Engineer: The target is a bacterial HicB-like antitoxin domain-containing protein, with this sequence: MRQVIIYPGEDGYWIAQCPSLPPCISQGKTKKEAIANIKEAIELYLEVLQEEDREIPEDQIETVTVNI

The starting nanobody is: EVQLVESGGGVVQPGGSLRLSCAASGFTLRDGRSYWYRQAAGIERELIASITYKGRTDYVDSVKGRFTISRDNSENTMYLQMNSLRAEDTGLYYCAKGQTDLDLDEFRILVGSAVWGQGTLVTVSS

A model of the two together, with the target as the first chain:
Amino acid sequence: MRQVIIYPGEDGYWIAQCPSLPPCISQGKTKKEAIANIKEAIELYLEVLQEEDREIPEDQIETVTVNI
Amino acid sequence: EVQLVESGGGVVQPGGSLRLSCAASGFTLRDGRSYWYRQAAGIERELIASITYKGRTDYVDSVKGRFTISRDNSENTMYLQMNSLRAEDTGLYYCAKGQTDLDLDEFRILVGSAVWGQGTLVTVSS
């Protein structure tokens, strides 16, 4: 299970990113599409890491709110 | 330019077999999950099979054991072998792929809107 952040991009697109797996980025015309696409990006990246026999990072992401 | 082109559809008797092909150009088919969908007249498009980067396959129950998805990376083509065909398998068959930018030098994986083929017609009739 991995944490994902979702936010609006330009021209009405949604962007999703996986902070524990920085290369993984997706976009979609809807949040639902961006979520589906980031799952594909994560799957691809993990399979590439496995094929290259590389260590898979743990998801240690925490969110905090700070006063400005 | 990115493109997916299906072929291999036709008319076949119940119990028969067909092999569909999906040739990709302008991108590498292996880089991400690839899909076969089908659509019967008046029905929503149905996902039926998929294959991952490492070759792991998934099927819906209605085709499991009868259909086999495979991929030839050297030909940049995937296939759907359909055996024991039934009348309810009649429909327009599409391949689809998420538009993937895999950059090994920058270690970047971007997945965007899917690419779809135009479809190939499969008719199972006696």
């Amino acid at each position: 299970m991995r944490q994902v952040i979702i936010y609006p991009g330009e021209d009405g697109y949604w962007i999703a990113q996986c902070p524990s797996l920085p290369p993984c980025i997706s976009q979609g015309k809807t949040k639902k599409e961006a979520i589906a696409n980031i799952k594909e990006a994560i799957e691809l990246y993990l399979e590439v890491l496995q094929e290259e026999d590389r260590e898979i990072p743990e998801d240690q992401i925490e969110t905090v709110t700070v006063n400005i | 330019e990115v493109q997916l082109v299906e072929s291999g559809g036709g008319v076949v008797q119940p119990g028969g077999s067909l092999r569909l092909s999906c040739a990709a150009s302008g991108f590498t088919l292996r880089d991400g999950r690839s899909y076969w969908y089908r659509q019967a007249a008046g029905i929503e498009r149905e996902l039926i099979a998929s294959i991952t980067y490492k070759g792991r396959t998934d099927y819906v129950d209605s085709v499991k054991g009868r259909f086999t998805i495979s991929r030839d990376n050297s030909e940049n083509t995937m296939y759907l072998q359909m055996n024991s065909l039934r009348a309810e398998d009649t429909g327009l068959y599409y391949c689809a792929k998420g538009q993937t930018d895999l950059d090994l030098d920058e270690f970047r994986i971007l997945v965007g809107s899917a690419v779809w083929g135009q479809g190939t017609l499969v008719t199972v009739s006696s």

What does the site look like?

Analyst: Every structure and binding outcome here is computed rather than measured. Numbering is sequential along each chain, with no antibody scheme.

The target offers a helical surface where acidic Glu40, Glu43, Glu47 and Glu51 lie beside nonpolar Ala41, Leu44 and Val48. The binder's Tyr35, Arg30 and Arg33 in CDR1 and Thr52, Tyr53, Lys54 and Arg56 in CDR2 meet those glutamates. In CDR3, Ile109 and Val111 pair their backbone with the target's stretch from Pro23 to Gln27, which is mostly strand.

Engineer: With that design as the reference, what does I109D do?

Analyst: The predicted effect is negative. Binder Ile109 rests against the target's Ala41, Leu44 and Tyr45, while the mutant cannot be placed with confidence. Burying a charged aspartate in that nonpolar patch is probably costly.

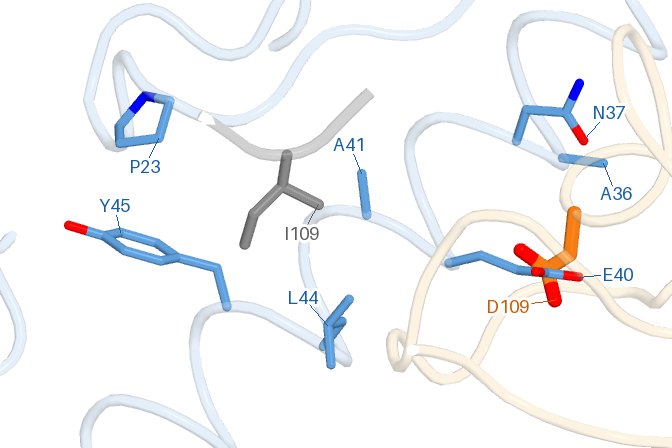
I109D overlaid on the reference pose near target Ala41, Leu44 and Tyr45, with the old side chain gray, the new one orange and target residues blue. Only one of the repeated predictions is pictured each time, with dashes for its possible hydrogen bonds; a bond that most other predictions lack is treated as absent in the text.

Engineer: How about R56G/T100A?

Analyst: This pair has a negative predicted effect. Binder Arg56 forms a salt bridge with target Glu43, and binder Thr100 grazes target Leu44. The mutant has no reliable pose. Glycine cannot supply that salt bridge, but either swap could be responsible.

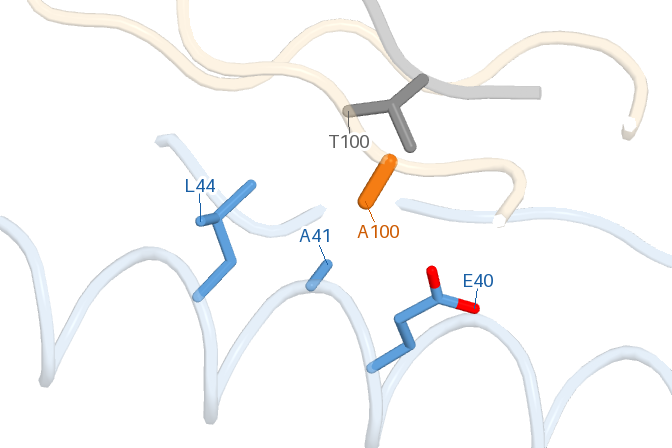
T100A beside target Glu40, Ala41 and Leu44.

Engineer: And T52Y/Y53V?

Analyst: The prediction is negative. The binder's Thr52 hydrogen-bonds to target Glu47, while its Tyr53 lies across target Leu44, Glu47, Val48 and Glu51, hydrogen-bonding to the last. Valine probably cannot span that surface, although the mutant's placement is uncertain and the swaps cannot be judged separately.

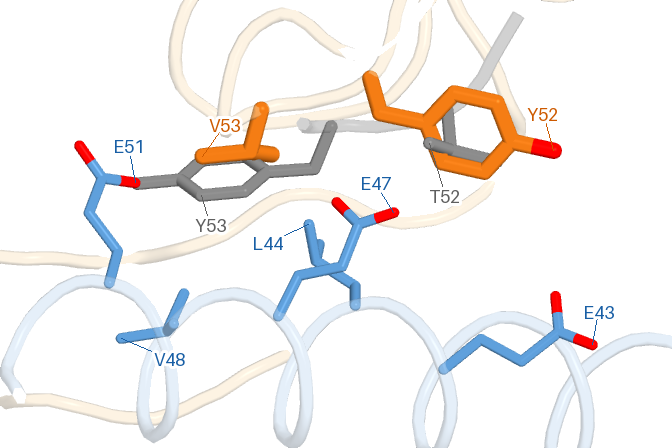
T52Y/Y53V with target Glu43, Leu44, Glu47, Val48 and Glu51.

Engineer: What happens with Y53S/R108I?

Analyst: Its predicted effect is also negative. The binder gives up the broad Tyr53 ring along with Arg108, which only brushes target Pro23, and no trustworthy pose emerges. The old contacts make the ring the likelier loss, without proving it.

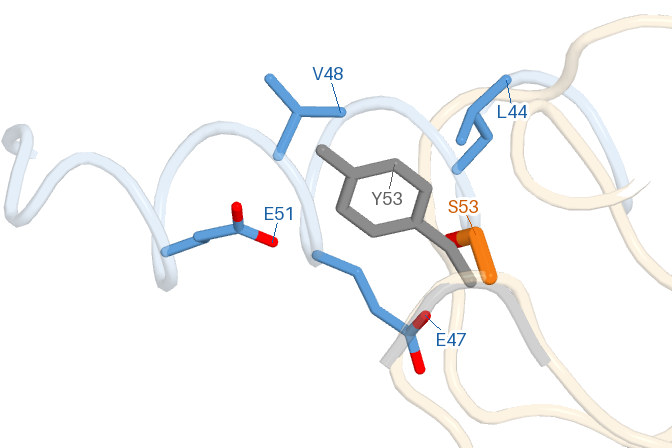
Y53S overlaid on the reference pose, with target Leu44, Glu47, Val48 and Glu51.

Engineer: How does R56H/I109L fare?

Analyst: It comes out negative in the prediction, with no dependable binding geometry. Histidine is shorter than arginine and mostly uncharged, so it may be a poor partner for target Glu43. Leucine branches differently from isoleucine and may fit less well against target Ala41, Leu44 and Tyr45. Either change could matter.

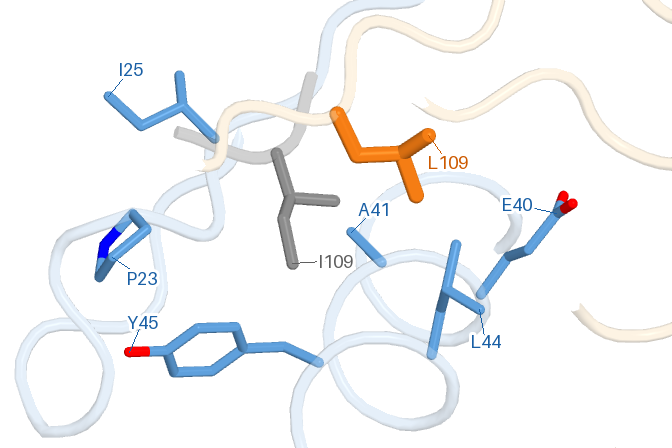
I109L among target Pro23, Ile25, Ala41, Leu44 and Tyr45.

Engineer: What about K54L?

Analyst: The predicted effect is strongly positive, and this mutant becomes the reference. Binder Lys54 leans on target Glu47 and hydrogen-bonds to it through the backbone. Leucine keeps both interactions and also reaches target Gln50 and Glu51, while binder Arg56 gains a salt bridge with Glu47. Glutamate and glutamine have nonpolar stems beneath their polar tips, and leucine plausibly covers these better.

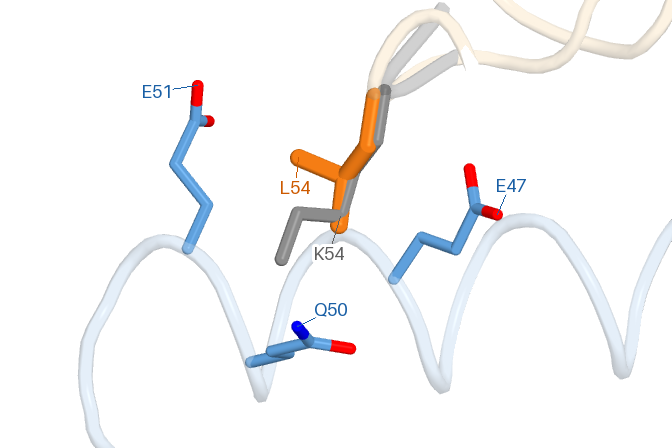
K54L against target Glu47, Gln50 and Glu51.

Engineer: On that background, what does D31G do?

Analyst: It has a strongly negative predicted effect. Binder Asp31 makes only glancing contact with target Leu44, yet the mutant lacks a convincing pose. The contacts don't explain this, though aspartate may help shape CDR1.

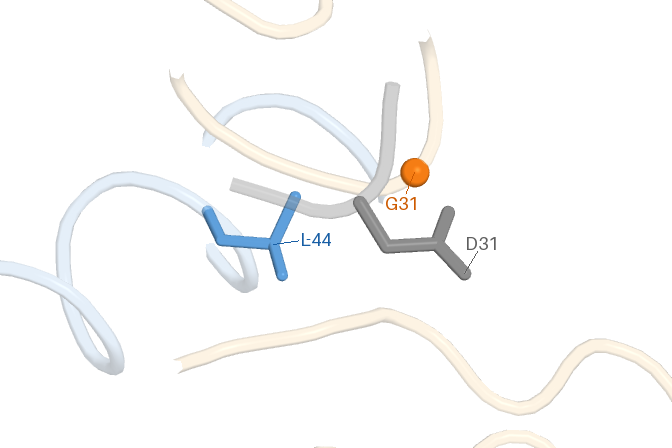
D31G near target Leu44.

Engineer: And Y35W/T100S?

Analyst: The prediction is strongly negative. Binder Trp35 still lies against target Glu40 but lacks tyrosine's hydrogen bond to it. Binder Ser100 skims target Leu44, as threonine does. Elsewhere, the binder loses the Arg56 salt bridge to target Glu43 and the Gly112 backbone hydrogen bond to target Asn37. The larger ring may disturb the fit, but its role is not isolated.

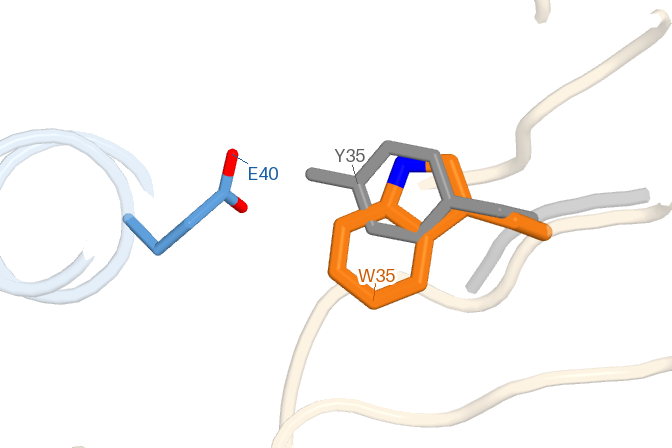
Y35W beside target Glu40.

Engineer: What comes of R30L/G32Y?

Analyst: A large negative effect is predicted, and the mutant's position on the target is unresolved. Leucine cannot reproduce binder Arg30's salt bridge with target Glu51. Binder Gly32 just reaches target Leu44, and a tyrosine there could crowd the interface or distort the loop. Both explanations remain open.

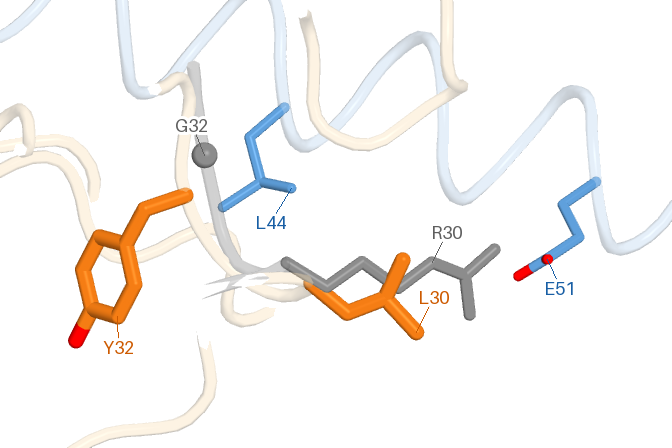
R30L/G32Y overlaid on the reference pose, with target Leu44 and Glu51.

Engineer: How about G98P?

Analyst: Here the predicted effect is positive, so G98P joins K54L in the reference. Binder Gly98 hardly meets target Glu40, whereas proline's ring settles against it. Binder Leu102 also gains contact with target Val48. Because proline restricts the backbone, it may steady CDR3 as well as fill space.

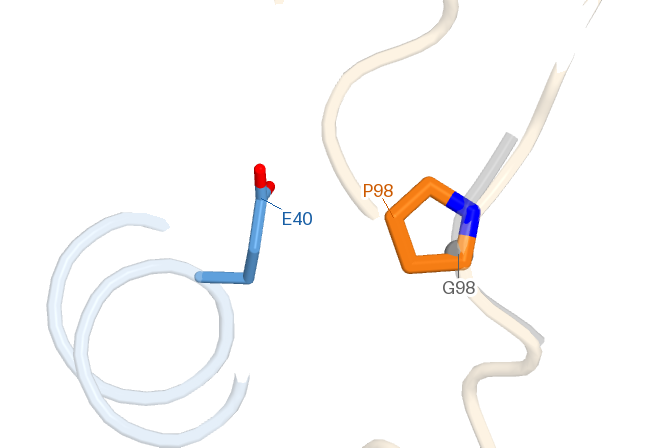
G98P next to target Glu40.

Engineer: What does D31Q do?

Analyst: That swap is negative in the prediction. Glutamine grazes target Leu44 just as aspartate does, but binder Leu102 loses contact with target Leu44 and Val48. Together with D31G, this suggests that binder Asp31 matters indirectly, perhaps by organizing the loops.

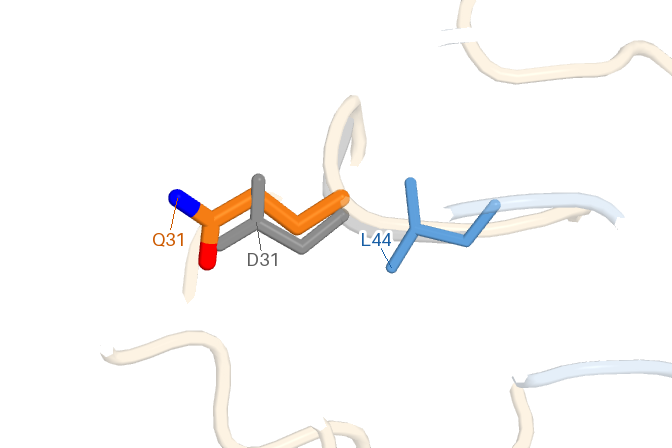
D31Q near target Leu44.

Engineer: And T52S/F107E?

Analyst: The pair has a positive predicted effect, and both swaps enter the reference. Binder Ser52 keeps threonine's hydrogen bond to target Glu47 but not its packing. Binder Glu107 sits against target Pro23, as phenylalanine does, and adds a salt bridge with target Arg54. Binder Leu102, meanwhile, loses its contact with target Val48. The new charge pair is a plausible source of the gain, but neither swap appears alone.

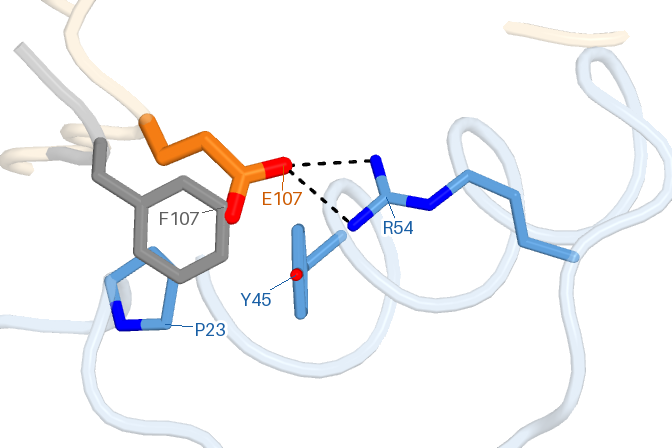
F107E with target Pro23, Tyr45 and Arg54.

Engineer: How does S52R compare?

Analyst: The predicted effect is about neutral, so the reference keeps serine. Arginine trades the hydrogen bond with target Glu47 for a salt bridge with target Glu43 and lies along both residues. The gains and losses may roughly cancel.

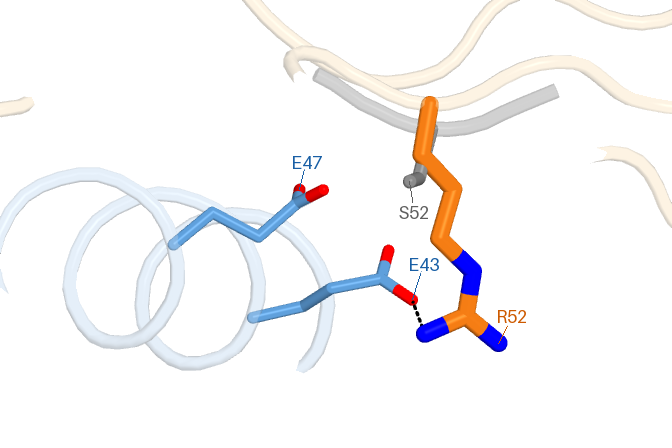
S52R beside target Glu43 and Glu47.

Engineer: What about L110A?

Analyst: Its predicted effect is strongly negative. Binder Leu110 covers Ile25 and Ser26 on the target's strand, and the mutant has no credible pose. Alanine is probably too short to provide that cover, which may also support the neighbouring backbone pairing.

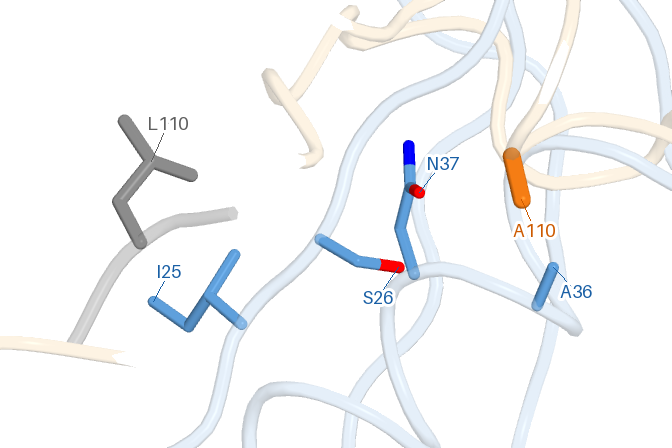
L110A overlaid on the reference pose, with target Ile25, Ser26, Ala36 and Asn37.

Engineer: What happens with R33K/L104I?

Analyst: The prediction shows a large negative effect. In the reference, binder Arg33 forms a salt bridge with target Glu43, and binder Leu104 rests on target Val48. Neither replacement holds a lasting contact, and the binder shifts position. Preserving charge and hydrophobicity seems insufficient here, though each swap's share is unknown.

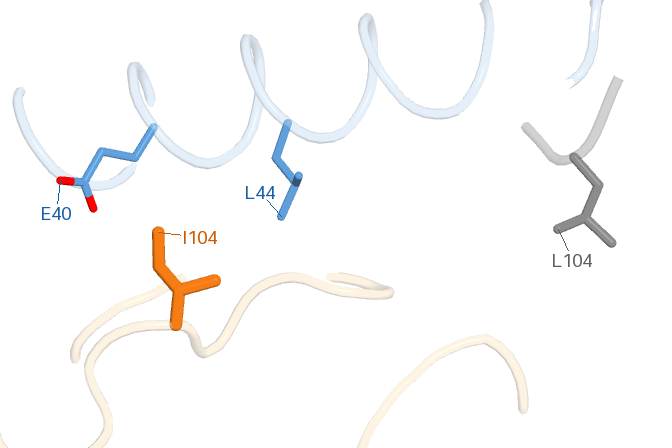
L104I with the reference binder overlaid on the mutant's pose, near target Glu40 and Leu44.

Engineer: And Y53K?

Analyst: This swap is predicted to be strongly negative. Lysine retains contact with target Leu44 and the backbone hydrogen bond to target Glu47, and it forms a salt bridge with target Glu51. However, tyrosine's packing against Glu47, Val48 and Glu51 on the target disappears. Broad coverage appears to be worth more here than a complementary charge.

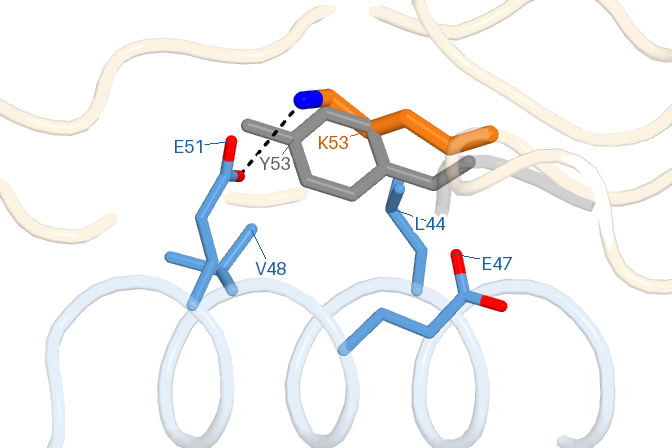
Y53K against target Leu44, Glu47, Val48 and Glu51.

Engineer: What does G112A do?

Analyst: The predicted effect is negative, by a wide margin. Binder Gly112 hydrogen-bonds through its backbone to target Asn37, and the mutant cannot be reliably positioned. There may be no room for a methyl group, or the backbone may need a conformation that favors glycine.

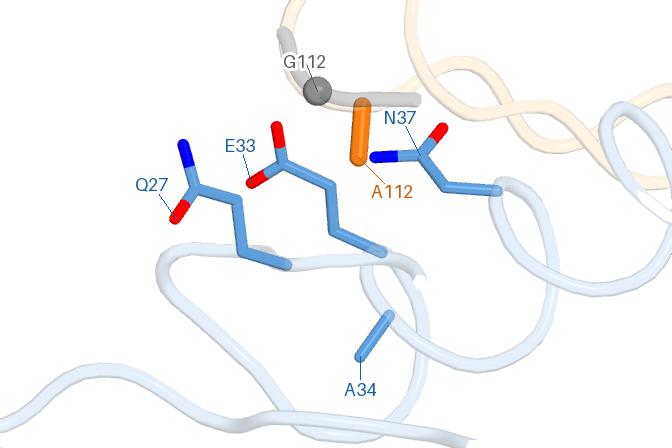
G112A overlaid on the reference pose, with target Gln27, Glu33, Ala34 and Asn37.

Engineer: Which design is best overall?

Analyst: The one carrying T52S/K54L/G98P/F107E. It ranks far above the start in predicted binding, and its interface is modelled with moderate confidence. Its sequence is: EVQLVESGGGVVQPGGSLRLSCAASGFTLRDGRSYWYRQAAGIERELIASISYLGRTDYVDSVKGRFTISRDNSENTMYLQMNSLRAEDTGLYYCAKPQTDLDLDEERILVGSAVWGQGTLVTVSS

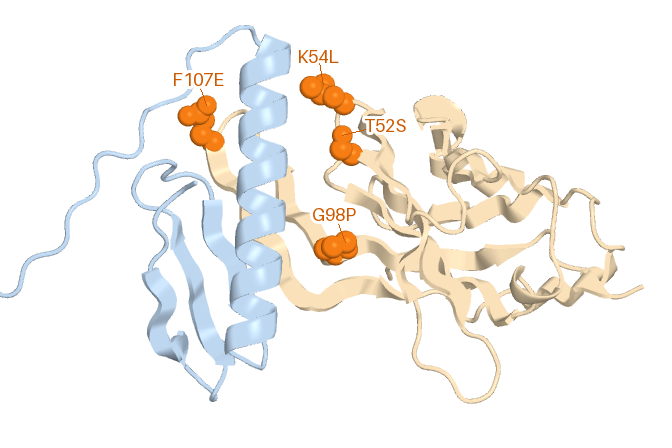
The whole final complex, with the target pale blue, the binder pale orange and the side chains of T52S/K54L/G98P/F107E as orange spheres.

Engineer: So what does this target want from a binder?

Analyst: Along the target's strand, the predictions favor backbone pairing through the binder's Ile109 and Val111, with nonpolar bulk at Ile109 and Leu110 and a glycine at 112. Along the helix, they favor surface coverage from the binder's aromatic Tyr53, nonpolar Leu54 and compact Pro98, with Leu102 and Leu104 alongside.

Around that core, the binder's Arg30 and Arg33 pair with target Glu51 and Glu43, its Tyr35 and Ser52 hydrogen-bond to target Glu40 and Glu47, and its Glu107 pairs with target Arg54. Support for these choices comes from combined swaps, so it is less certain, and binder position 52 also accepts arginine.

The predictions argue against putting aspartate at binder position 109, shrinking Leu110, enlarging Gly112, losing the Tyr53 ring or replacing Asp31 with glycine or glutamine. Although the target's helix is acidic, they favor a close-fitting uncharged side chain over lysine at binder positions 53 and 54.